Shaping a nanobody against a Parabacteroides DUF3244 protein

The target is a DUF3244 domain-containing protein from Parabacteroides, and the sequence used here may be just one domain of it. The binding site is a stretch of beta strands and adjoining loops, mixing small polar side chains with a few larger hydrophobic ones.

Target sequence: MKTIKKLGNLILILTISLPCFAKKKVEFKGDFRKWIKTSTSEIPIHGWVEDNNKDLLLEFSTNLGTVQVTVTNSEGEIVYNQSIVTKPSVVISLDEEIREGATVSITDGKNLVYGEI

Starting nanobody, 125 residues: QVQLQESGGGLVQAGGSLRLSCTTSGFDISKYFLSWFRQAPGEEREFVGEINGSSDFTRYADSVKGRFTISRDNAKNTFYLQMNSLKTEDTAVYYCARLIHMVGGRRVTEGYDPWGQGTQVTVSS

Modelled complex:
């Protein structure tokens, strides 16, 4: 995480607050009923595209086991397709920028959620 | 030229099986989500199911779950719809299509390009 080291010497308050203002939240929707056991309808996954437009931050509020994460670009091409073991925070680095019109899909074979950028 | 072509439609008795093929050209199916839709007379096109072209993950409409299966053969640039336990309400023109993007957070016809020309499936009682 070379970028994190470079930020460590900046003015602490400004560095923490300002560089993260432009994160773009990914609003997930879909069928996640097998991931939750209560009447709550909250999706246990949150996501953001980082300021560099190449990193996708995923936060899993509960252990979902192994999921397949697929990212498609604005032209419909799959540019990322990997199985990951869920952790509270996972960063996915892409080889191309995540632009408007891209889609993130997350599934464990029984549940499927997706979000548009 | 990007193209999709359905084949394998026909007349089948209720309870029977039929396999549709979607042959593609001009793009690599391993890089896209690929879908089947159907349209009965006087109805809007209805999502049937999809496959991730780079994996075996599939998703189906509730009306066909457990009866229909989507598969792919990336070497042939072809994906399939296996329809089992057919019912008269499965009678429709079946289309294959490539997903480009969701519209309003949903998989709707406007998010697909291109479409096949369609193949008729008729299920008789």
């Amino acid at each position: 995480m070379k970028t994190i080291k470079k930020l460590g010497n900046l003015i602490l308050i400004l560095t923490i607050s300002l560089p993260c203002f432009a994160k773009k939240k990914v609003e997930f929707k879909g069928d996640f009923r097998k991931w939750i056991k209560t009447s709550t309808s909250e999706i246990p996954i949150h996501g953001w595209v980082e300021d560099n437009n190449k990193d996708l931050l995923l936060e899993f509020s509960t252990n979902l086991g192994t999921v397949q994460v697929t990212v498609t670009n604005s032209e419909g091409e799959i540019v990322y397709n990997q199985s990951i073991v869920t952790k509270p925070s996972v960063v996915i680095s892409l080889d191309e920028e995540i632009r408007e019109g891209a889609t993130v899909s997350i599934t464990d074979g029984k549940n499927l959620v997706y979000g548009e950028i | 030229q990007v193209q999709l072509q359905e084949s394998g439609g026909g007349l089948v008795q209720a309870g029977g099986s039929l396999r549709l093929s979607c042959t593609t050209s001009g793009f690599d199916i391993s890089k896209y989500f690929l879908s089947w839709f159907r349209q009965a007379p006087g109805e809007e096109r209805e999502f049937v199911g999809e496959i991730n072209g780079s994996s075996d993950f599939t998703r189906y409409a509730d009306s066909v779950k457990g009866r229909f299966t989507i598969s792919r053969d990336n070497a042939k640039n072809t994906f399939y719809l296996q329809m089992n336990s057919l019912k008269t309400e499965d009678t429709a023109v079946y289309y294959c299509a490539r997903l480009i993007h969701m519209v309003g957070g949903r998989r709707v016809t406007e998010g697909y390009d291109p479409w096949g020309q369609g193949t008729q499936v008729t299920v008789s009682s």

Both chains are numbered sequentially, without an antibody numbering scheme. Of the nanobody's three binding loops, CDR1 starts against target Thr70, Thr72 and Gly76 through Ile78. CDR2 reaches target Thr70, Asn81, Thr107 and Leu112, while CDR3 meets Gly76, Thr103, Tyr114 and Glu116.

None of these binders has been made or tested; every structure and outcome is computed. Each design is built on the best one so far, called the working design, and compared with it.

1. The first design combines Y32P and R107Y. Binder Tyr32, in CDR1, rests on target Gly76 and Glu77, while Arg107, in CDR3, grazes target Tyr114. What do these replacements do to target engagement? Prediction: probably much weaker engagement. No reliable bound arrangement emerges. Proline removes an aromatic ring and restricts the backbone, which could disturb CDR1, but this design cannot separate the two replacements.

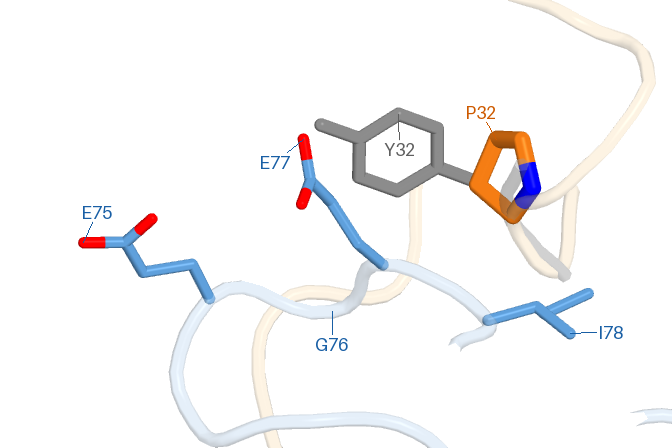
Y32P laid onto the earlier design's pose, with the old side chain gray, the new one orange, and target Glu75, Gly76, Glu77 and Ile78 blue. Throughout, dashed lines are the polar contacts of just the one model drawn; only those that persist from model to model count as bonds in the text.

2. K31R changes a CDR1 lysine whose backbone hydrogen-bonds to the backbone of target Ile78. If this variant were made, would it lose grip? Prediction: yes, its grip would loosen greatly. Its placement on the target becomes uncertain. Arginine keeps both the charge and the backbone groups, so the original contact does not explain the loss.

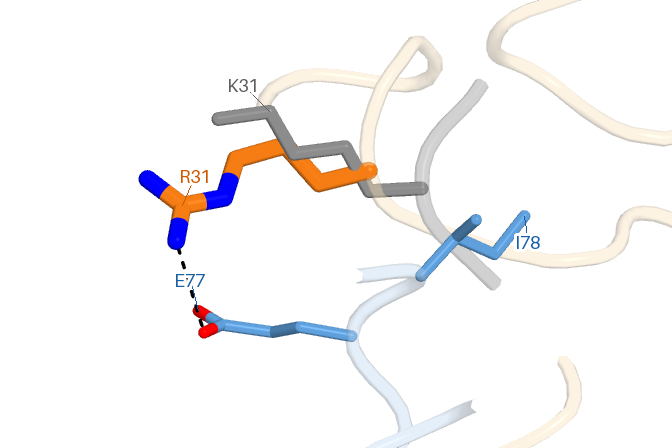
K31R beside target Glu77 and Ile78.

3. S54N replaces a CDR2 serine that hydrogen-bonds to target Asn81. Is this an improvement on the working design? Prediction: no, a large step backward. There is no dependable pose to inspect. Asparagine can also form hydrogen bonds, but its larger amide may not fit where a short hydroxyl does.

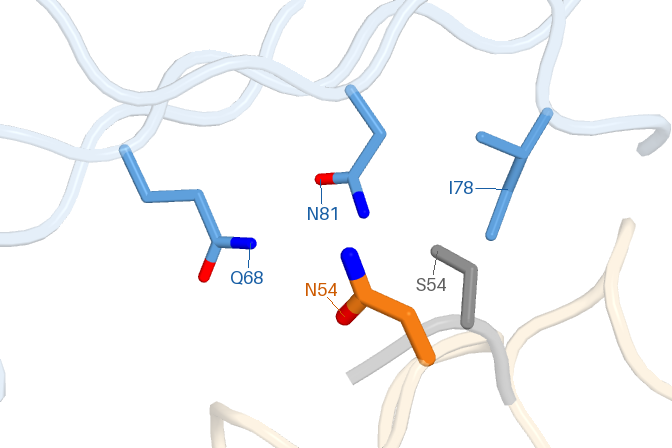
S54N laid onto the earlier pose, with target Gln68, Ile78 and Asn81.

4. G53F puts a ring on a CDR2 glycine that only brushes target Ile78. What is the consequence for engagement? Prediction: probably far weaker engagement. The nanobody no longer settles convincingly on the target. There may be no room for phenylalanine here, or the loop may need a backbone shape that glycine adopts more easily.

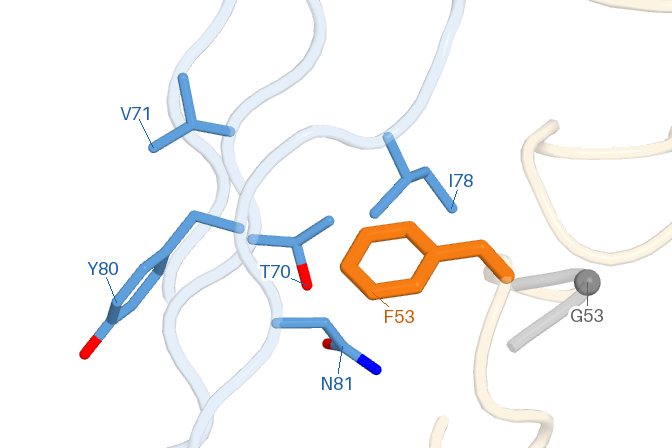
G53F laid onto the earlier pose, among target Thr70, Val71, Ile78, Tyr80 and Asn81.

5. F33A trims a CDR1 phenylalanine that lies across target Thr70 and Thr72. Would this variant lose its hold? Prediction: yes, its hold would slacken sharply. The modelled complex is unreliable. Threonines are polar, but their methyl groups offer a surface for a ring, and alanine is probably too small to cover it.

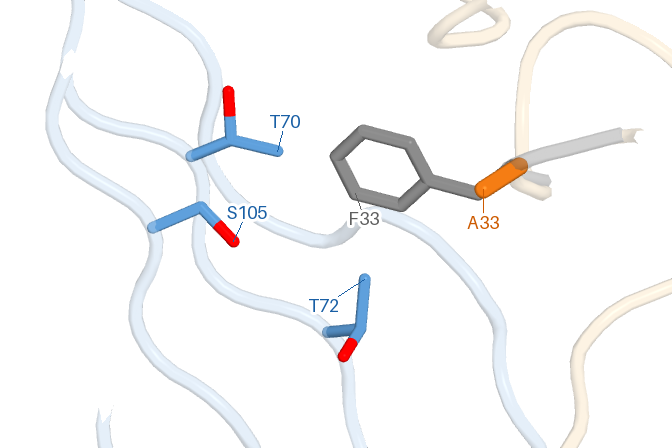
F33A laid onto the earlier pose, with target Thr70, Thr72 and Ser105.

6. F57Y adds a hydroxyl to a CDR2 phenylalanine sitting against target Thr107 and Leu112. Does it improve on the working design? Prediction: no, it falls far behind. No trustworthy pose results. The hydroxyl may crowd the target, or be forced to shed water without finding a hydrogen-bond partner.

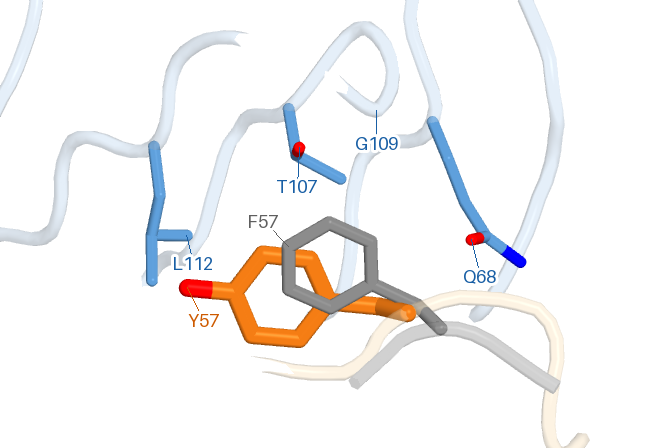
F57Y laid onto the earlier pose, near target Gln68, Thr107, Gly109 and Leu112.

7. N52E and G105W come together. Binder Asn52, in CDR2, hydrogen-bonds to target Thr70, and Gly105, in CDR3, bonds through its backbone to target Tyr114 and Glu116. How does engagement respond? Prediction: it probably becomes much weaker. The new contacts cannot be read with confidence. Either the added charge or the bulky tryptophan could be responsible.

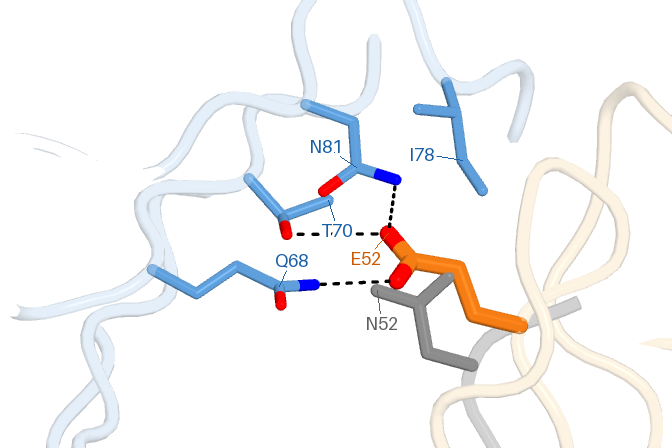
N52E with target Gln68, Thr70, Ile78 and Asn81.

8. M102V replaces a CDR3 methionine that lies along target Thr103, Tyr114 and Glu116. If made, would this variant lose grip? Prediction: yes, its grip would loosen. Its bound position is unclear, and the starting nanobody remains the working design. Valine branches close to the backbone, a shape that may suit this loop poorly.

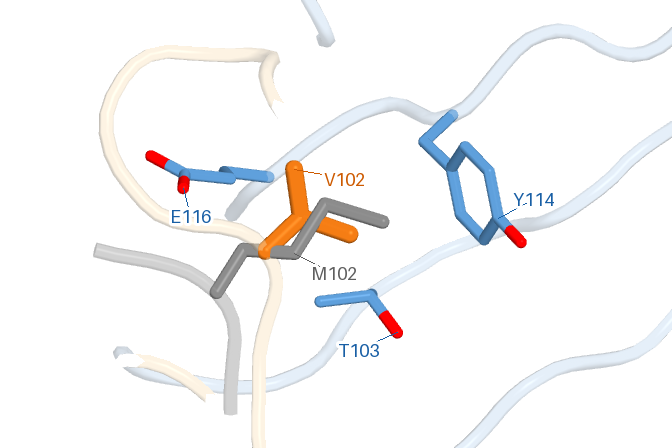
M102V beside target Thr103, Tyr114 and Glu116.

9. Y32F removes the hydroxyl from the CDR1 tyrosine resting on target Gly76 and Glu77. Is this an advance on the working design? Prediction: yes, an improvement, and Y32F is carried forward. Phe32 keeps the same packing, and binder Ser55 gains a hydrogen bond to target Gln68. The ring seems to be the useful part, and dropping the hydroxyl may let the loops seat a little differently.

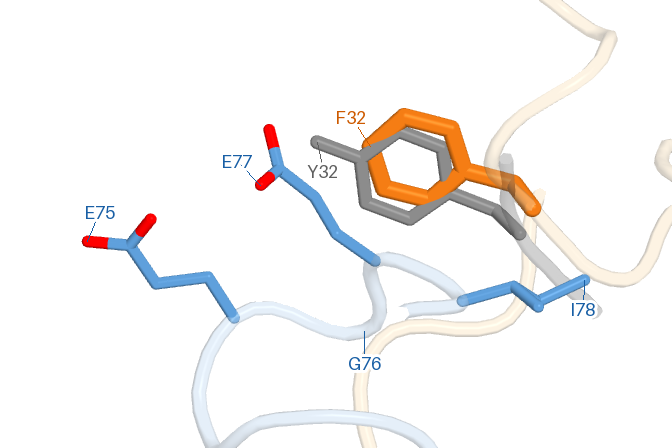
Y32F against target Glu75, Gly76, Glu77 and Ile78.

10. N52E now appears alone. In the working design, binder Asn52 hydrogen-bonds to target Thr70 and Asn81. What follows for engagement? Prediction: probably much weaker engagement. No credible pose is found, so this replacement is damaging even without G105W. Glutamate is longer and charged, and lacks asparagine's side-chain hydrogen-bond donor, any of which could spoil the fit.

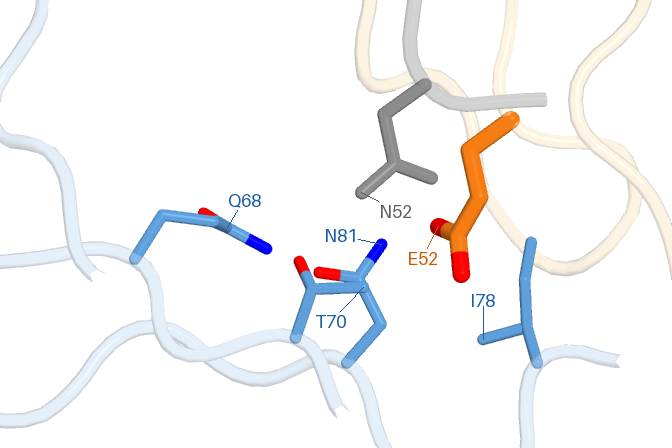
N52E near target Gln68, Thr70, Ile78 and Asn81.

11. F57T puts threonine in place of the CDR2 ring, which now contacts target Gln68, Thr107, Asp108 and Gly109. Would the nanobody lose its hold? Prediction: yes, its hold would weaken greatly. It cannot be placed reliably. A small polar side chain probably cannot span the patch that phenylalanine covers.

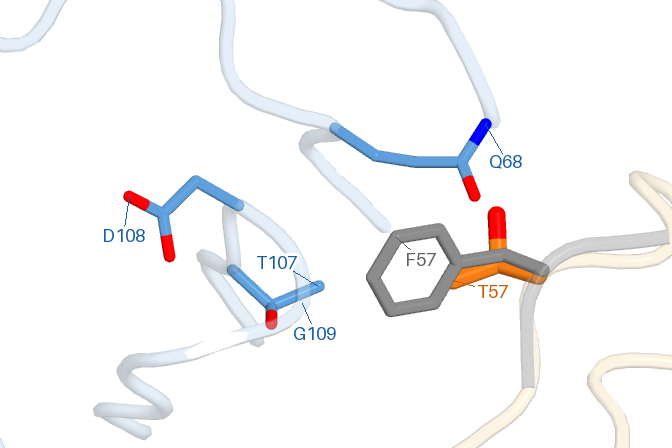
F57T laid onto the earlier pose, with target Gln68, Thr107, Asp108 and Gly109.

12. This design pairs D56G with M102P. Binder Asp56, in CDR2, has no consistent target contact, while Met102 leans on target Thr103 and Tyr114. Does the pair improve on the working design? Prediction: yes, a large improvement, and both replacements are kept. Gly56 also lacks a steady contact, and Pro102 touches target Thr103. Binder Arg106 gains a hydrogen bond to target Ser105 and packing against Leu112, while binder Asn52 and Ser55 lose their bonds to target Thr70 and Gln68, respectively. Proline may shape CDR3 to present Arg106, and glycine may ease the CDR2 turn, but neither can take the credit alone.

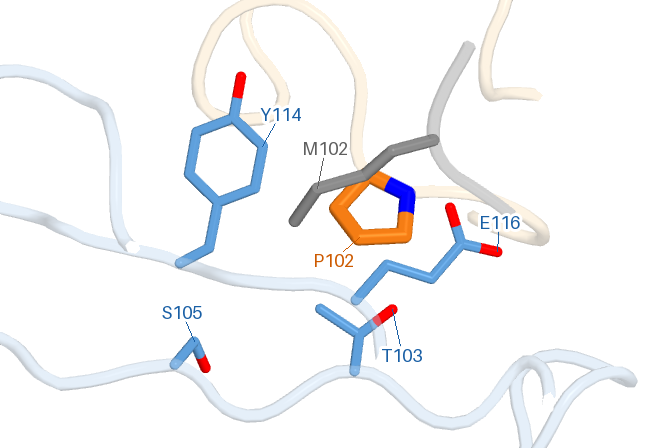
M102P with target Thr103, Ser105, Tyr114 and Glu116.

13. F57R exchanges the CDR2 phenylalanine, currently against target Gln68, Thr107 and Gly109, for arginine. What happens to engagement? Prediction: probably far weaker engagement. The complex has no dependable geometry. Although acidic target Asp108 is nearby, a flexible positive side chain appears to be a poor substitute for a flat nonpolar ring.

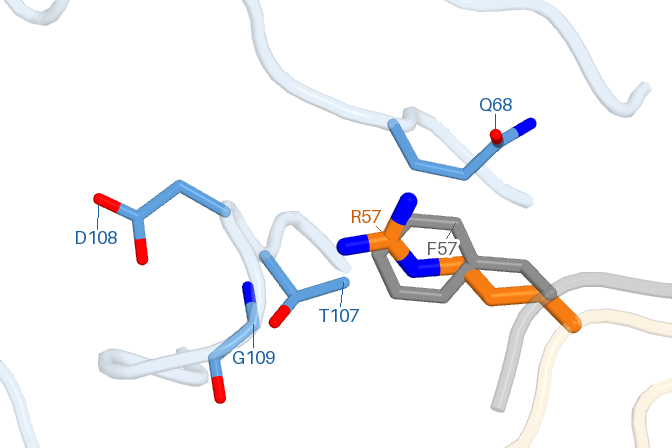
F57R beside target Gln68, Thr107, Asp108 and Gly109.

14. K31H is combined with R59N. Binder Lys31 shares a backbone hydrogen bond with target Ile78, and Arg59, in CDR2, lies against target Gly109 and Leu112. Would this variant lose grip? Prediction: no, its grip would stay about the same, and neither replacement is kept. His31 retains the backbone bond and adds contact with target Glu77, while Asn59 touches only target Leu112. Binder Asn52 regains its bond to target Thr70, binder Ile100 meets target Glu75, and binder His101 bonds to the backbone of target Gly101. However, binder Phe33, Phe57 and Gly105 lose contacts with target Ile78, Gly109 and Tyr114, respectively. The gains and losses plausibly cancel.

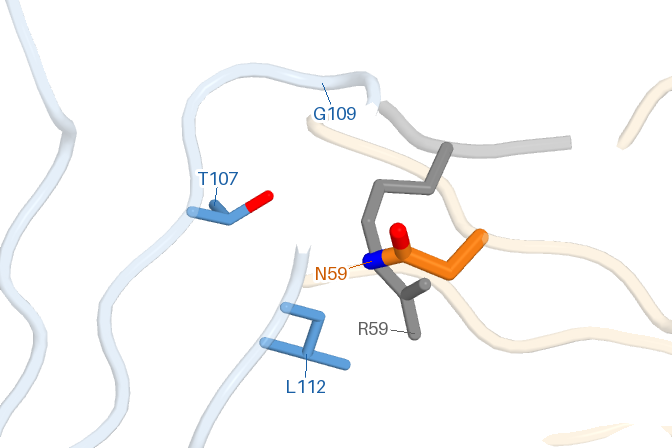
R59N near target Thr107, Gly109 and Leu112.

15. F32S accompanies G105R. Binder Phe32 covers target Gly76 and Glu77, and the backbone of binder Gly105 bonds to target Tyr114. Is this better than the working design? Prediction: no, a large step backward. Ser32 only skims target Gly76 and Ile78, and Arg105 hardly reaches target Tyr114. Binder Asn52 recovers its bond to target Thr70, but binder Arg106 loses target Ser105 and Leu112. Both CDR1 and CDR3 seem to suffer, so the blame cannot be assigned to one replacement.

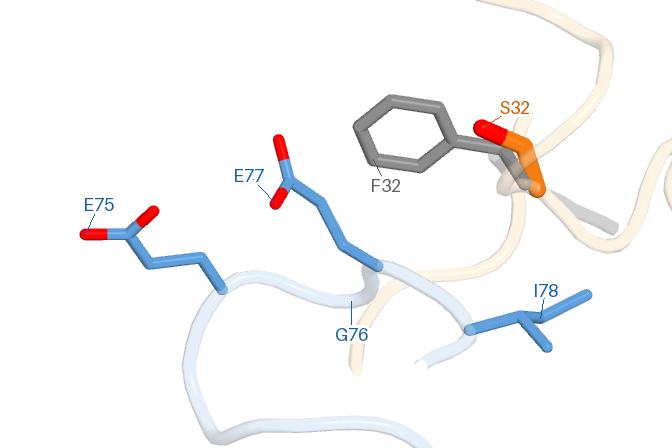
F32S with target Glu75, Gly76, Glu77 and Ile78.

16. R107Y is tried alone, at a CDR3 arginine that now makes no lasting target contact. What is the effect on engagement? Prediction: probably stronger engagement, and R107Y joins the working design. Tyr107 merely grazes target Leu112. The backbone bond to target Tyr114 passes from binder Gly105 to Arg106. Binder Asn52 bonds to target Thr70 again and binder Ile100 meets target Glu75, while binder Phe33 leaves target Ile78. The benefit looks indirect, perhaps a better-seated CDR3. It also suggests that Y32P is the problem in the first design, although the background differs.

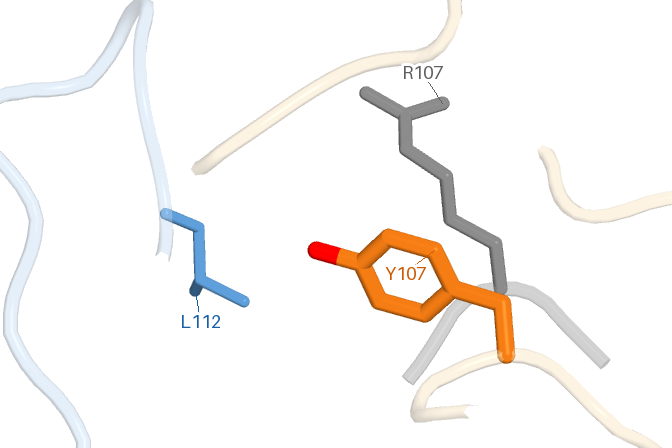
R107Y beside target Leu112.

17. R106Y replaces the CDR3 arginine that hydrogen-bonds to target Ser105, lies on Leu112 and Tyr114, and bonds to Tyr114 through its backbone. Would this variant lose its hold? Prediction: no, its hold would be roughly unchanged, and the working design keeps arginine. Tyr106 preserves the packing and backbone bond but lacks the Ser105 bond, while binder Arg59 gains contact with target Thr107. Covering this patch may matter more than that particular side-chain bond.

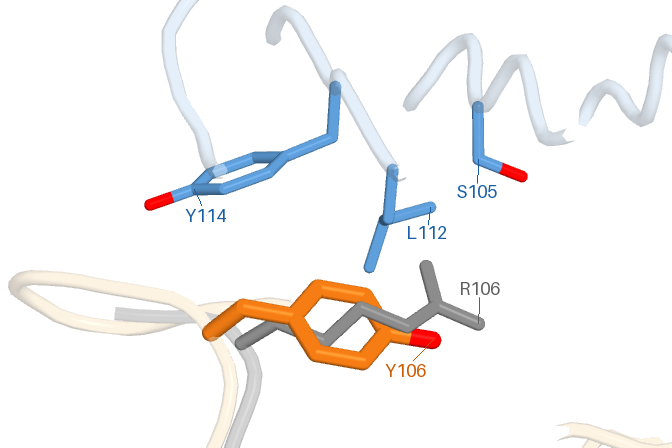
R106Y with target Ser105, Leu112 and Tyr114.

The best design overall is design 16, carrying Y32F, D56G, M102P and R107Y. It is predicted to engage the target far better than the starting nanobody, and its interface is modelled with confidence.

Final sequence: QVQLQESGGGLVQAGGSLRLSCTTSGFDISKFFLSWFRQAPGEEREFVGEINGSSGFTRYADSVKGRFTISRDNAKNTFYLQMNSLKTEDTAVYYCARLIHPVGGRYVTEGYDPWGQGTQVTVSS

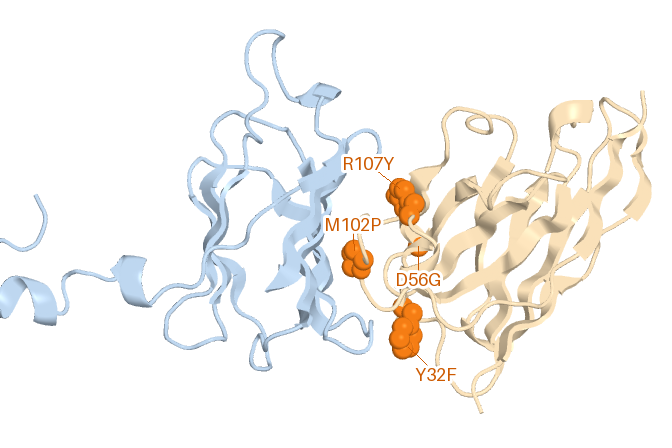
The final complex, with the target pale blue, the binder pale orange and the side chains that differ from the start as orange spheres.

What does this target want from a binder? The predictions favor nonpolar aromatic rings in CDR1 and CDR2: Phe32 on target Gly76 and Glu77, Phe33 on target Thr70 and Thr72, and Phe57 on target Gln68 and Thr107 through Gly109. They also favor compact residues in CDR2, with Asn52 bonding to target Thr70 and Asn81, followed by Gly53 and Ser54. Binder position 31 supplies a backbone bond to target Ile78, and histidine there is tolerated alongside asparagine at 59.

In CDR3, the predictions favor a large side chain at 106, arginine or tyrosine, across target Leu112 and Tyr114. Binder Tyr107 and the Gly56 and Pro102 pair appear to help mainly through loop shape, with Pro102 finally resting on target Thr103 and Tyr114.

On the binder, the predictions argue against arginine at 31, alanine at 33, glutamate at 52, phenylalanine at 53, asparagine at 54, valine at 102, and tyrosine, threonine or arginine at 57. Removing the ring at 32 or enlarging Gly105 also looks risky, though those replacements appear only in combinations.